The target is a DUF5959 family protein from Streptomyces.

Target sequence: MAEPSVLDLIRLEDKQDTSSHRVAVRVLGRYAPGDLFGHDCLDAEIVMTAPGVRAVFELTLLPEDLEQWEAALEALEAGRGAHWMTSGRTPDLRVRRTEGGGFLVSVHDGPGSGVTVTVPLSHPTAGLVYRQRDLLDEVRRAYPREVAETRSGREWIRSGA

Starting minibinder: MSIYVPGISSRDGFFLVRDLSKKLNPEADIKITPEEAEAFAIIALKNGISIENKEFRKEMIEYIKEERKKQ

Co-folded model of the target and the binder:
Amino acid sequence: MAEPSVLDLIRLEDKQDTSSHRVAVRVLGRYAPGDLFGHDCLDAEIVMTAPGVRAVFELTLLPEDLEQWEAALEALEAGRGAHWMTSGRTPDLRVRRTEGGGFLVSVHDGPGSGVTVTVPLSHPTAGLVYRQRDLLDEVRRAYPREVAETRSGREWIRSGA
Amino acid sequence: MSIYVPGISSRDGFFLVRDLSKKLNPEADIKITPEEAEAFAIIALKNGISIENKEFRKEMIEYIKEERKKQ
Repeated sequence: MAEPSVLDLIRLEDKQDTSSHRVAVRVLGRYAPGDLFGHDCLDAEIVMTAPGVRAVFELTLLPEDLEQWEAALEALEAGRGAHWMTSGRTPDLRVRRTEGGGFLVSVHDGPGSGVTVTVPLSHPTAGLVYRQRDLLDEVRRAYPREVAETRSGREWIRSGA
Repeated sequence: MSIYVPGISSRDGFFLVRDLSKKLNPEADIKITPEEAEAFAIIALKNGISIENKEFRKEMIEYIKEERKKQ
């Protein structure tokens, strides 16, 4: 039952006393640890839950996907919606705001099953959007970039360089 | 992360390498890295070869084994 190395990158959920509605992106580890091509990419999954429903979508994150998620958080902080991973080859995630302060979180698995799942968050936890920044910071601390692209290819980033 | 192939996005290239690697690892007696598979993913993209093509993957495994002998 213990999963000591699993970190949430995203955790969009209702207040625990109110509902079990939840969308999370869980980082499972590096895609290809020790391989210059894939070391900085992350294996992950999207887990969506609601009464009577559980959906799980496989996801590989490139380093630029974390940068794009940070930009998505800026949009959410500004009161807008967000649409993450729109360039294809992965499930994409859309967050829409509703009247009354809630959210609709949709995941479309275009490259896989073709299914779209939407989880409403009618009673979101306090500070939902702000808390996502703490999650992103923790993932970046646990999985720092260790490979740089140079003129001659890819190389490991040295400590103290 | 980028793979440069004219007319093909780096994201499409990355995911083709990942998908090819996933198919190769159960088929080979050796661990084939995504970096080793990269050139073959580029060939597949440029020539419209499906990674489901078993003969293509077999030739790829053989080529990688020969390259490793050269160090």

Every structure and outcome we look at is a computational prediction, and none comes from a binding experiment.

## Mutant 1: K22E

Let's begin in the binder's first helix with K22E, which reverses the charge of a lysine that only grazes target E58. The calculation favors it, so we carry it forward. The glutamate rests against target Y31 and hydrogen-bonds to it, probably a more useful contact than the lysine had.

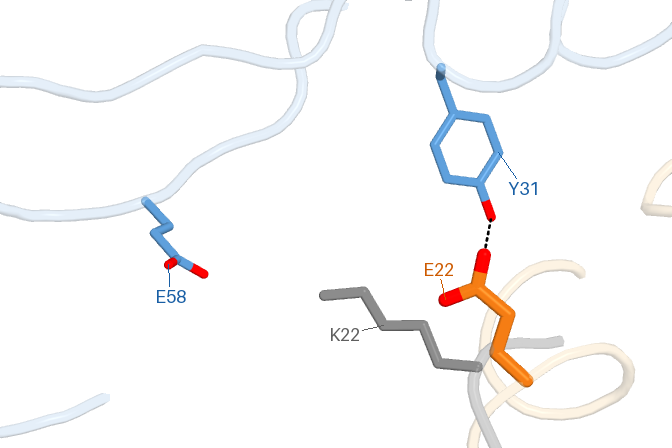
K22E near target Y31 and E58, with the old side chain in gray, the new one in orange and target residues in blue. Dashes in these pictures mark polar contacts in a single prediction; the text counts only contacts that most of the models share.

## Mutant 2: F14T

On the same helix, F14T removes a ring nestled among target Y31, F37, C41, T60 and L62. This mutant is strongly disfavored, and the calculation cannot place it reliably. Threonine is presumably too small and polar to cover that largely hydrophobic patch.

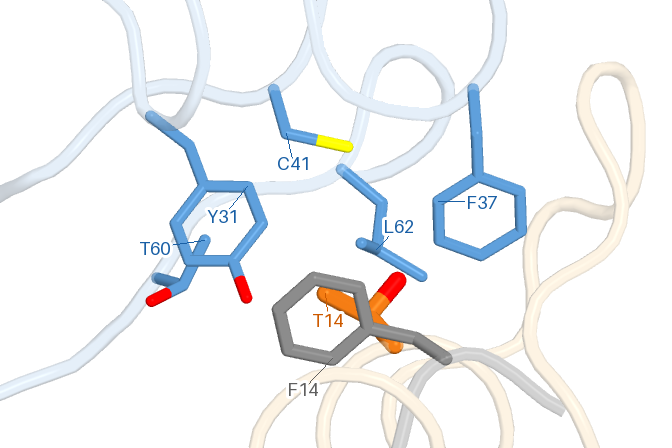
F14T laid onto the earlier design's pose, among target Y31, F37, C41, T60 and L62.

## Mutant 3: R11S and E35S

Now we take two changes, R11S in the first helix and E35S in the second. Binder R11 forms a salt bridge with target D65, hydrogen-bonds to the T60 backbone and touches L62, R89 and T90. Binder E35 hydrogen-bonds to target D35 and L36, though its charge sits near the like charge of D35.

The calculation strongly disfavors the pair, and no dependable complex emerges. Losing the arginine's network is a likely cause, but we cannot separate the changes.

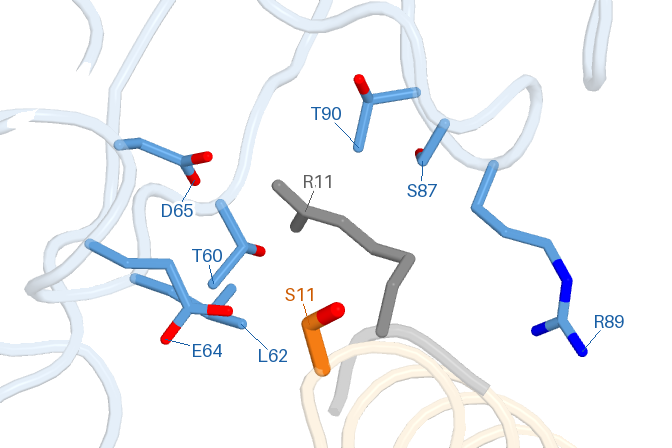
R11S with surrounding target residues, including T60, L62, D65 and R89.

## Mutant 4: E22W

Back at binder position 22, E22W puts tryptophan in place of the glutamate bonded to target Y31. It is heavily disfavored against the best design so far. With no trustworthy structure, we can only infer that this site accommodates flexible, polar side chains better than a bulky ring.

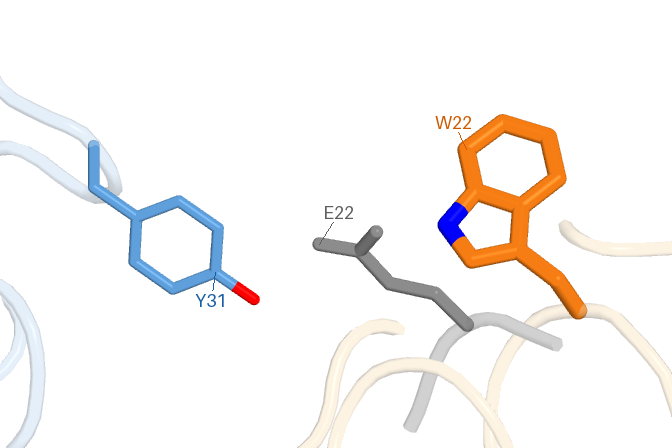
E22W superimposed on the earlier design's pose, beside target Y31.

## Mutant 5: P34D

In the binder's second helix, P34D replaces a proline lying against target Y31, A32, D35 and F37. The calculation disfavors this by a wide margin and leaves the binder's position uncertain. Aspartate probably gives up the proline's nonpolar packing while bringing negative charge toward target D35.

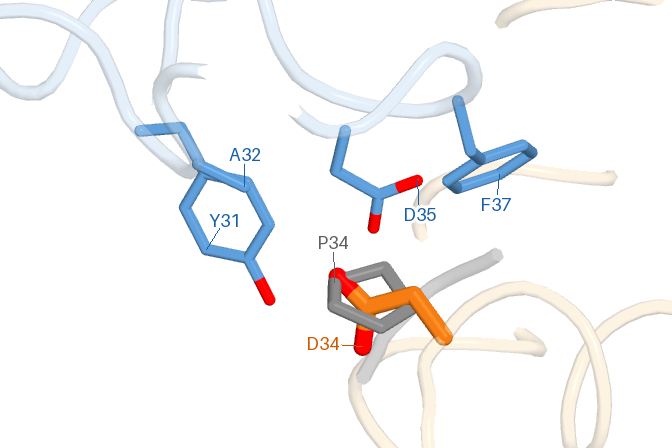
P34D beside target Y31, A32, D35 and F37.

## Mutant 6: M1I

M1I alters the tip of the binder's opening loop, where methionine touches target F37 and C41 and its backbone hydrogen-bonds to E64 and E149. The mutant is strongly disfavored. Isoleucine keeps no lasting contact, and binder S2 loses its backbone bonds to target E149 and R154. The shorter, branched side chain may be unable to settle the loop against the target.

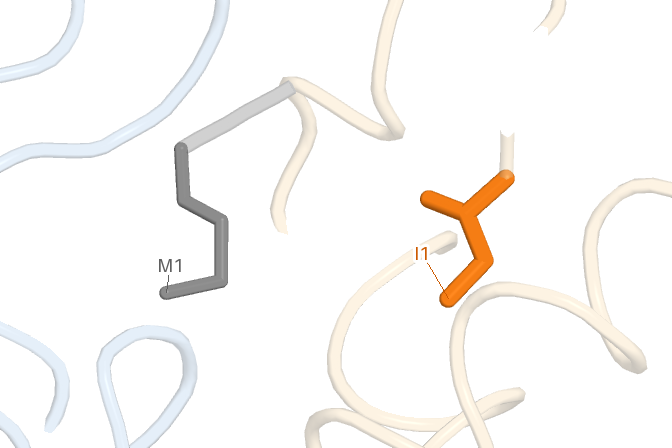
M1I with the old binder laid onto the new pose and no target residue near enough to draw.

## Mutant 7: V17M and E38D

Next come V17M in the first helix and E38D in the second. Both original residues lean on target F37, and binder E38 also forms a salt bridge with target R154. Together the changes are sharply disfavored, with no convincing bound arrangement. Methionine might crowd F37, or the shorter acid might fall short of R154.

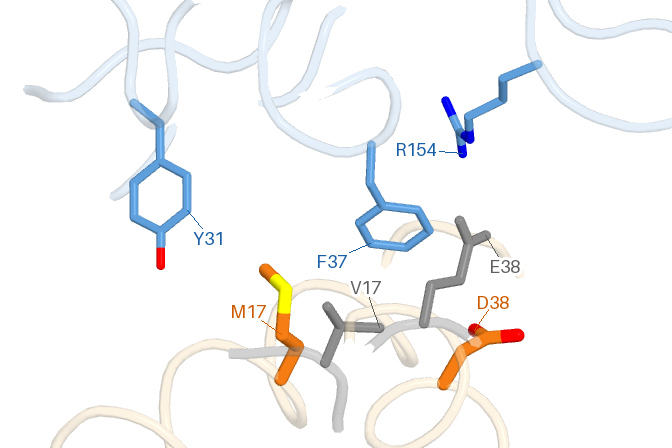
V17M and E38D near target Y31, F37 and R154.

## Mutant 8: F15H

F15H puts a smaller, polar ring in the first helix, where phenylalanine lies against target R89 and T90. The calculation favors it, and it joins the best design so far. Histidine stays against R89, while binder R11 gains contact with target S87 and binder M1 leaves target C41. A ring that can hydrogen-bond plausibly suits this polar target loop better.

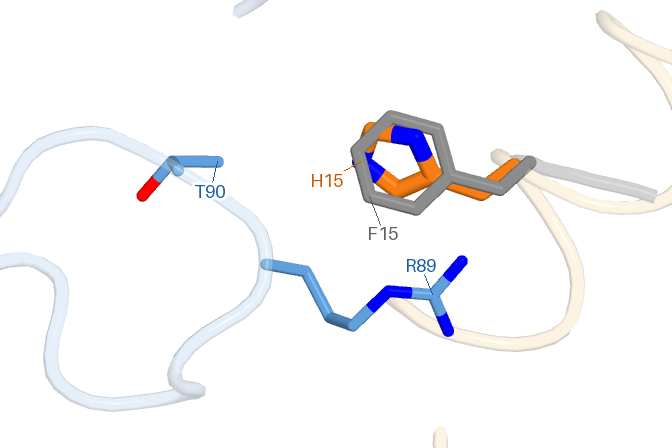
F15H next to target R89 and T90.

## Mutant 9: E38A

E38A trims the second-helix glutamate that touches target F37 and pairs with R154. This is strongly disfavored by the calculation. Alanine still reaches F37, but the salt bridge goes, as do hydrogen bonds from binder M1, S2 and E22. That suggests packing alone is insufficient here, and the position needs an acid with enough reach.

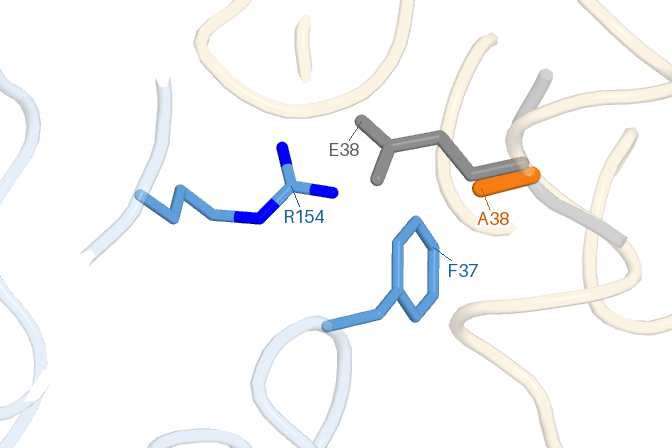
E38A with target F37 and R154.

## Mutant 10: R18N

What about R18N, at a first-helix arginine that only brushes target Y31? The calculation disfavors it heavily and finds no reliable way to seat the binder. So slight a contact does not explain the result, although R18 does hydrogen-bond to target T60 in the starting design.

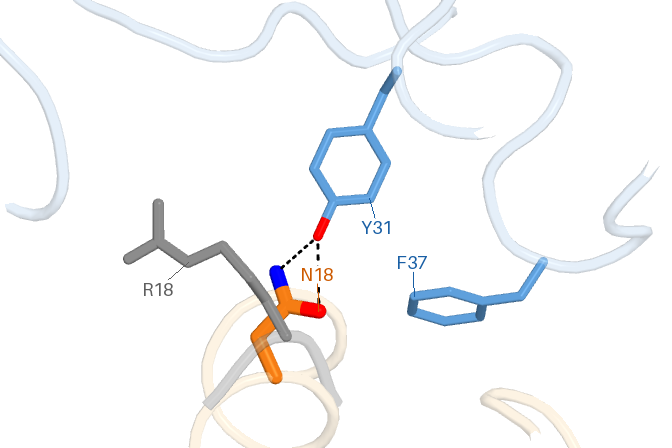
R18N near target Y31 and F37.

## Mutant 11: E35T and F40A

E35T and F40A both fall in the second helix. Binder E35 bonds to target D35 and L36 despite the like charge of D35, while binder F40 has no regular partner on the target. The pair is favored, and we keep both.

Threonine hydrogen-bonds to target D35 and the backbone of L36 and F37. The alanine stays out of contact, and binder E22 loses its bond to target Y31. Relief of charge repulsion is a reasonable explanation, though neither change is tested alone.

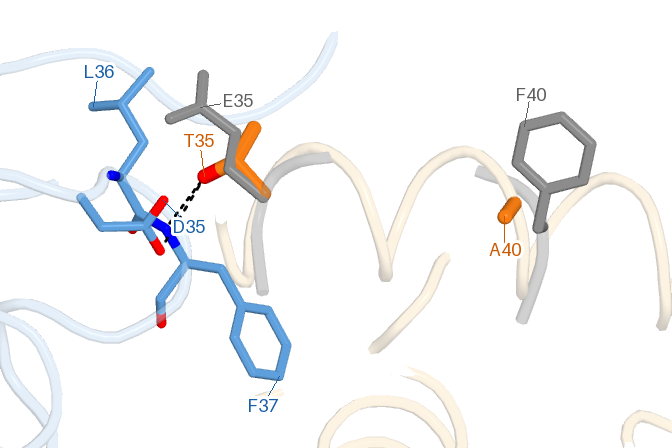
E35T and F40A with target D35, L36 and F37.

## Mutant 12: R11M and F14D

In the first helix, R11M replaces the arginine paired with target D65, and F14D replaces the ring lying against target F37, L62 and their neighbors. The calculation strongly disfavors this mutant and gives no credible complex. Either losing the salt bridge or pushing a charge into a hydrophobic patch could account for that.

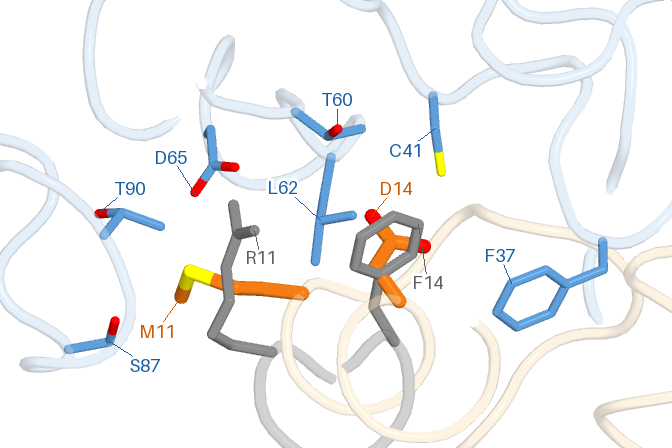
R11M and F14D placed on the earlier design's pose, with target residues including F37, L62 and D65.

## Mutant 13: S2D and P34G

S2D changes a loop serine whose backbone bonds to target R154, and P34G removes the proline resting on target D35 and F37. This combination is disfavored. The aspartate just skims target R151, the glycine makes a backbone bond to D35, and binder I3 picks up target G153. Lost proline packing and a looser helix may contribute, but so may the lost serine bond.

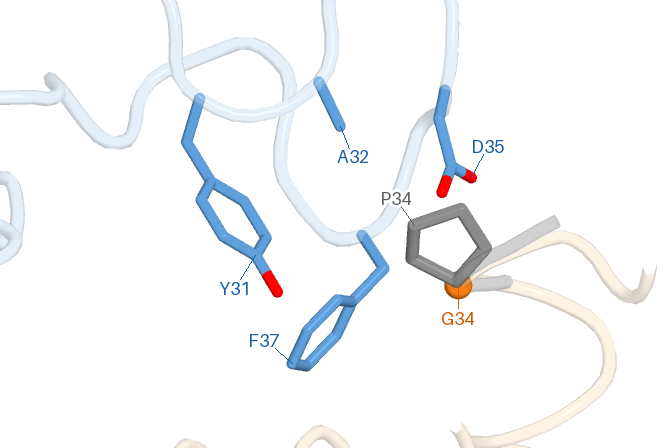
P34G beside target Y31, A32, D35 and F37.

## Mutant 14: R11T and F14Y

R11T shortens the binder's partner for target D65, while F14Y adds a hydroxyl to the ring in the hydrophobic patch. The calculation disfavors them by a large margin.

Threonine bonds to target E64 in place of the arginine's whole network. Tyrosine keeps target F37, C41 and L62 but loses Y31 and T60. Binder S10 also gives up its bond to E64, while binder R18 gains one to T60. Both changes may carry a cost.

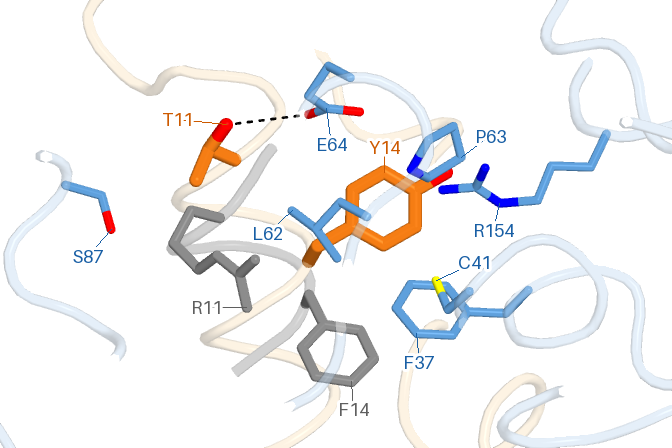
R11T and F14Y among target residues including F37, C41, L62 and E64.

## Mutant 15: G13Y and D19Q

Staying in the first helix, we try G13Y and D19Q. The glycine hardly reaches target F37, and the aspartate has no persistent contact. The calculation favors this mutant, making it the best design so far.

Tyrosine now lies against F37, while glutamine remains unengaged. Binder I3 gains contact with target E149, and binder Y4 with target G153 and R154, though binder P34 leaves target Y31. The added aromatic packing may be what helps, but we cannot exclude a share for D19Q.

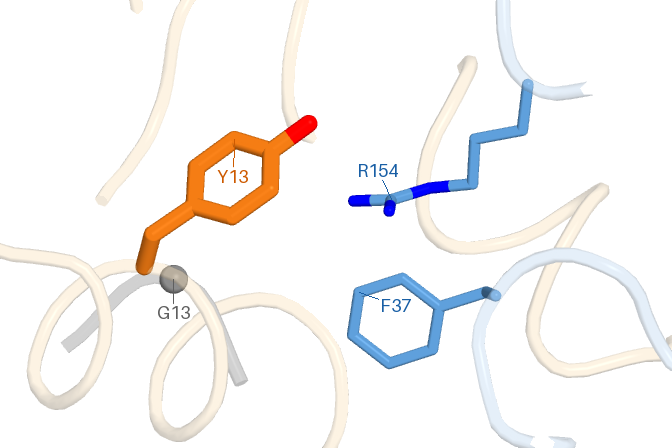
G13Y with target F37 and R154.

## Mutant 16: M1W

M1W puts a large ring at the binder's first position, where methionine by now only grazes target E64. The calculation is essentially indifferent, so methionine stays. Tryptophan does touch target F37, C41, L62, P63 and R154, with backbone bonds to E64 and R154. Notice that a richer set of contacts need not improve predicted binding.

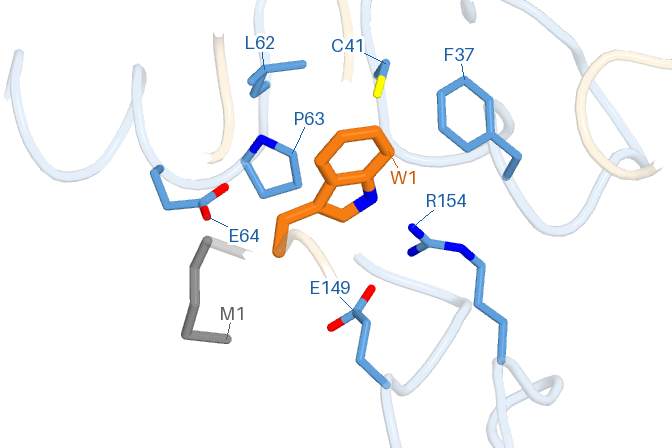
M1W with the old binder laid onto the new pose, near target residues including F37, L62, E64 and R154.

## Mutant 17: S10Y and F14D

Here S10Y replaces a first-helix serine bonded to target E64, and F14D again removes the ring from the patch around target F37 and L62. The result is strongly disfavored, with no well-defined placement. That fits a need for phenylalanine at binder position 14, though the bulky tyrosine could also interfere.

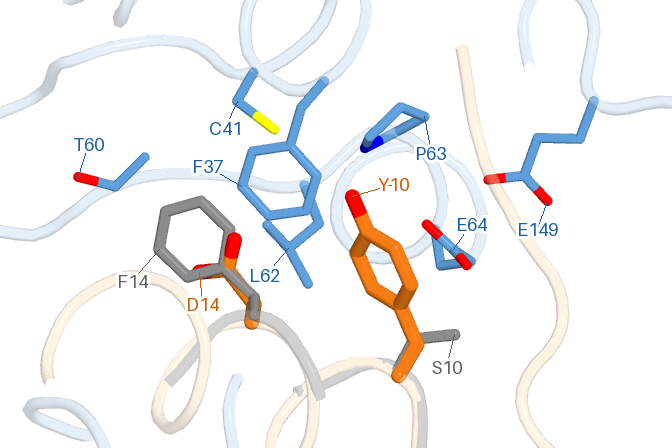
S10Y and F14D overlaid on the earlier design's pose, with target residues including F37, L62 and E64.

## Mutant 18: S10A

S10A removes only the hydroxyl from that serine, the binder's partner for target E64. The calculation strongly disfavors it. Alanine makes just glancing contact with target L62 and E64, and binder Y4 loses its bonds to the backbone of target T150 and G153. The serine's hydrogen bond may therefore help position the opening loop too.

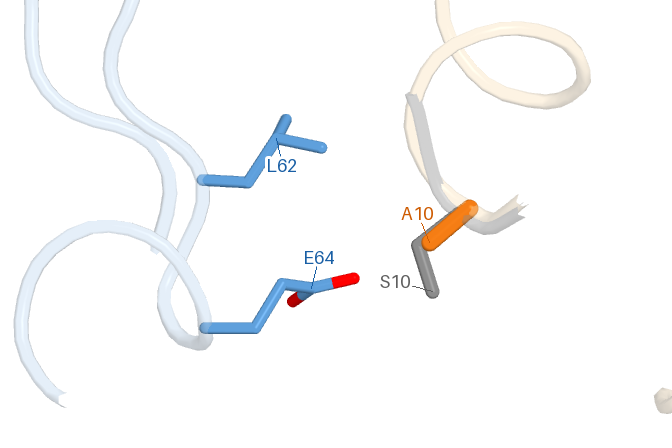
S10A beside target L62 and E64.

## Mutant 19: I3Y and P34E

I3Y enlarges a loop residue lying on target E149 and T150, and P34E replaces the proline against target D35 and F37. This pair is heavily disfavored, and its bound position remains unresolved. As with P34D, an acid near target D35 is a plausible cause, although I3Y may add to the loss.

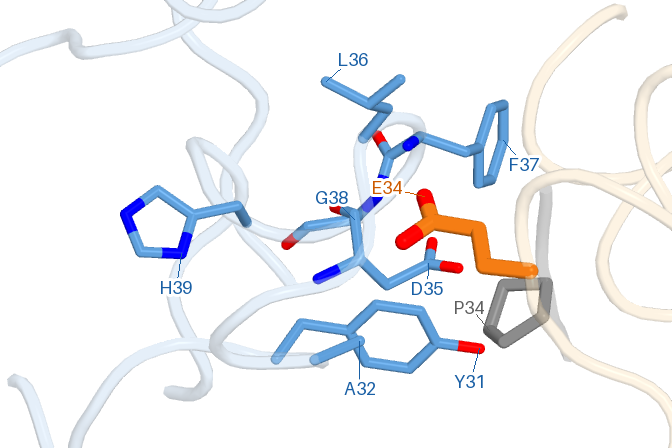
P34E mapped onto the earlier design's pose, near target residues including Y31, D35 and F37.

## What the predictions favor

The best design overall is mutant 15, which carries G13Y, F15H, D19Q, K22E, E35T and F40A. The calculation strongly favors it over the start and models its interface with confidence.

Final sequence: MSIYVPGISSRDYFHLVRQLSEKLNPEADIKITPTEAEAAAIIALKNGISIENKEFRKEMIEYIKEERKKQ

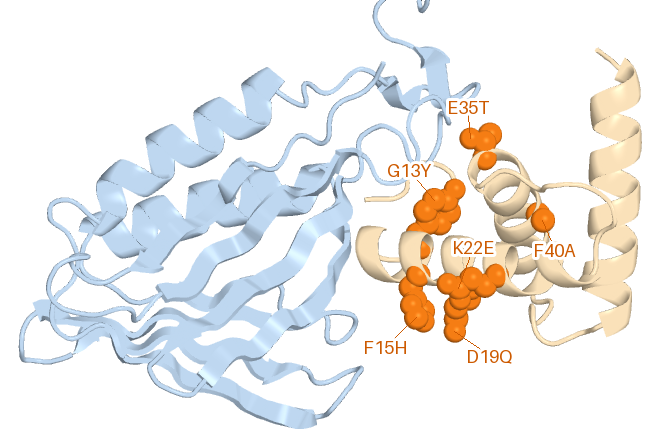
The whole final complex, with the target in pale blue, the binder in pale orange and side chains that differ from the start as orange spheres.

So what does this target want? The predictions favor nonpolar cover around target F37, supplied by binder F14, Y13, V17 and P34. Around that core they favor long, charged side chains, with binder R11 reaching target D65 and binder E38 reaching target R154. Binder D12 and the polar ring of H15 meet target R89.

Small hydroxyl side chains appear to suit the target's acids, with binder S10 at target E64 and binder T35 at target D35. Binder I3 and Y4 hold the opening loop against the target's strands from E149 to R154. The predictions also favor keeping binder R18, which bonds to target T60, and glutamate at position 22, although its bond to target Y31 does not persist.

On the binder, they argue against an acid at position 34, a small or charged residue at 14, tryptophan at 22, isoleucine at 1, and trimming S10, R11, R18 or E38.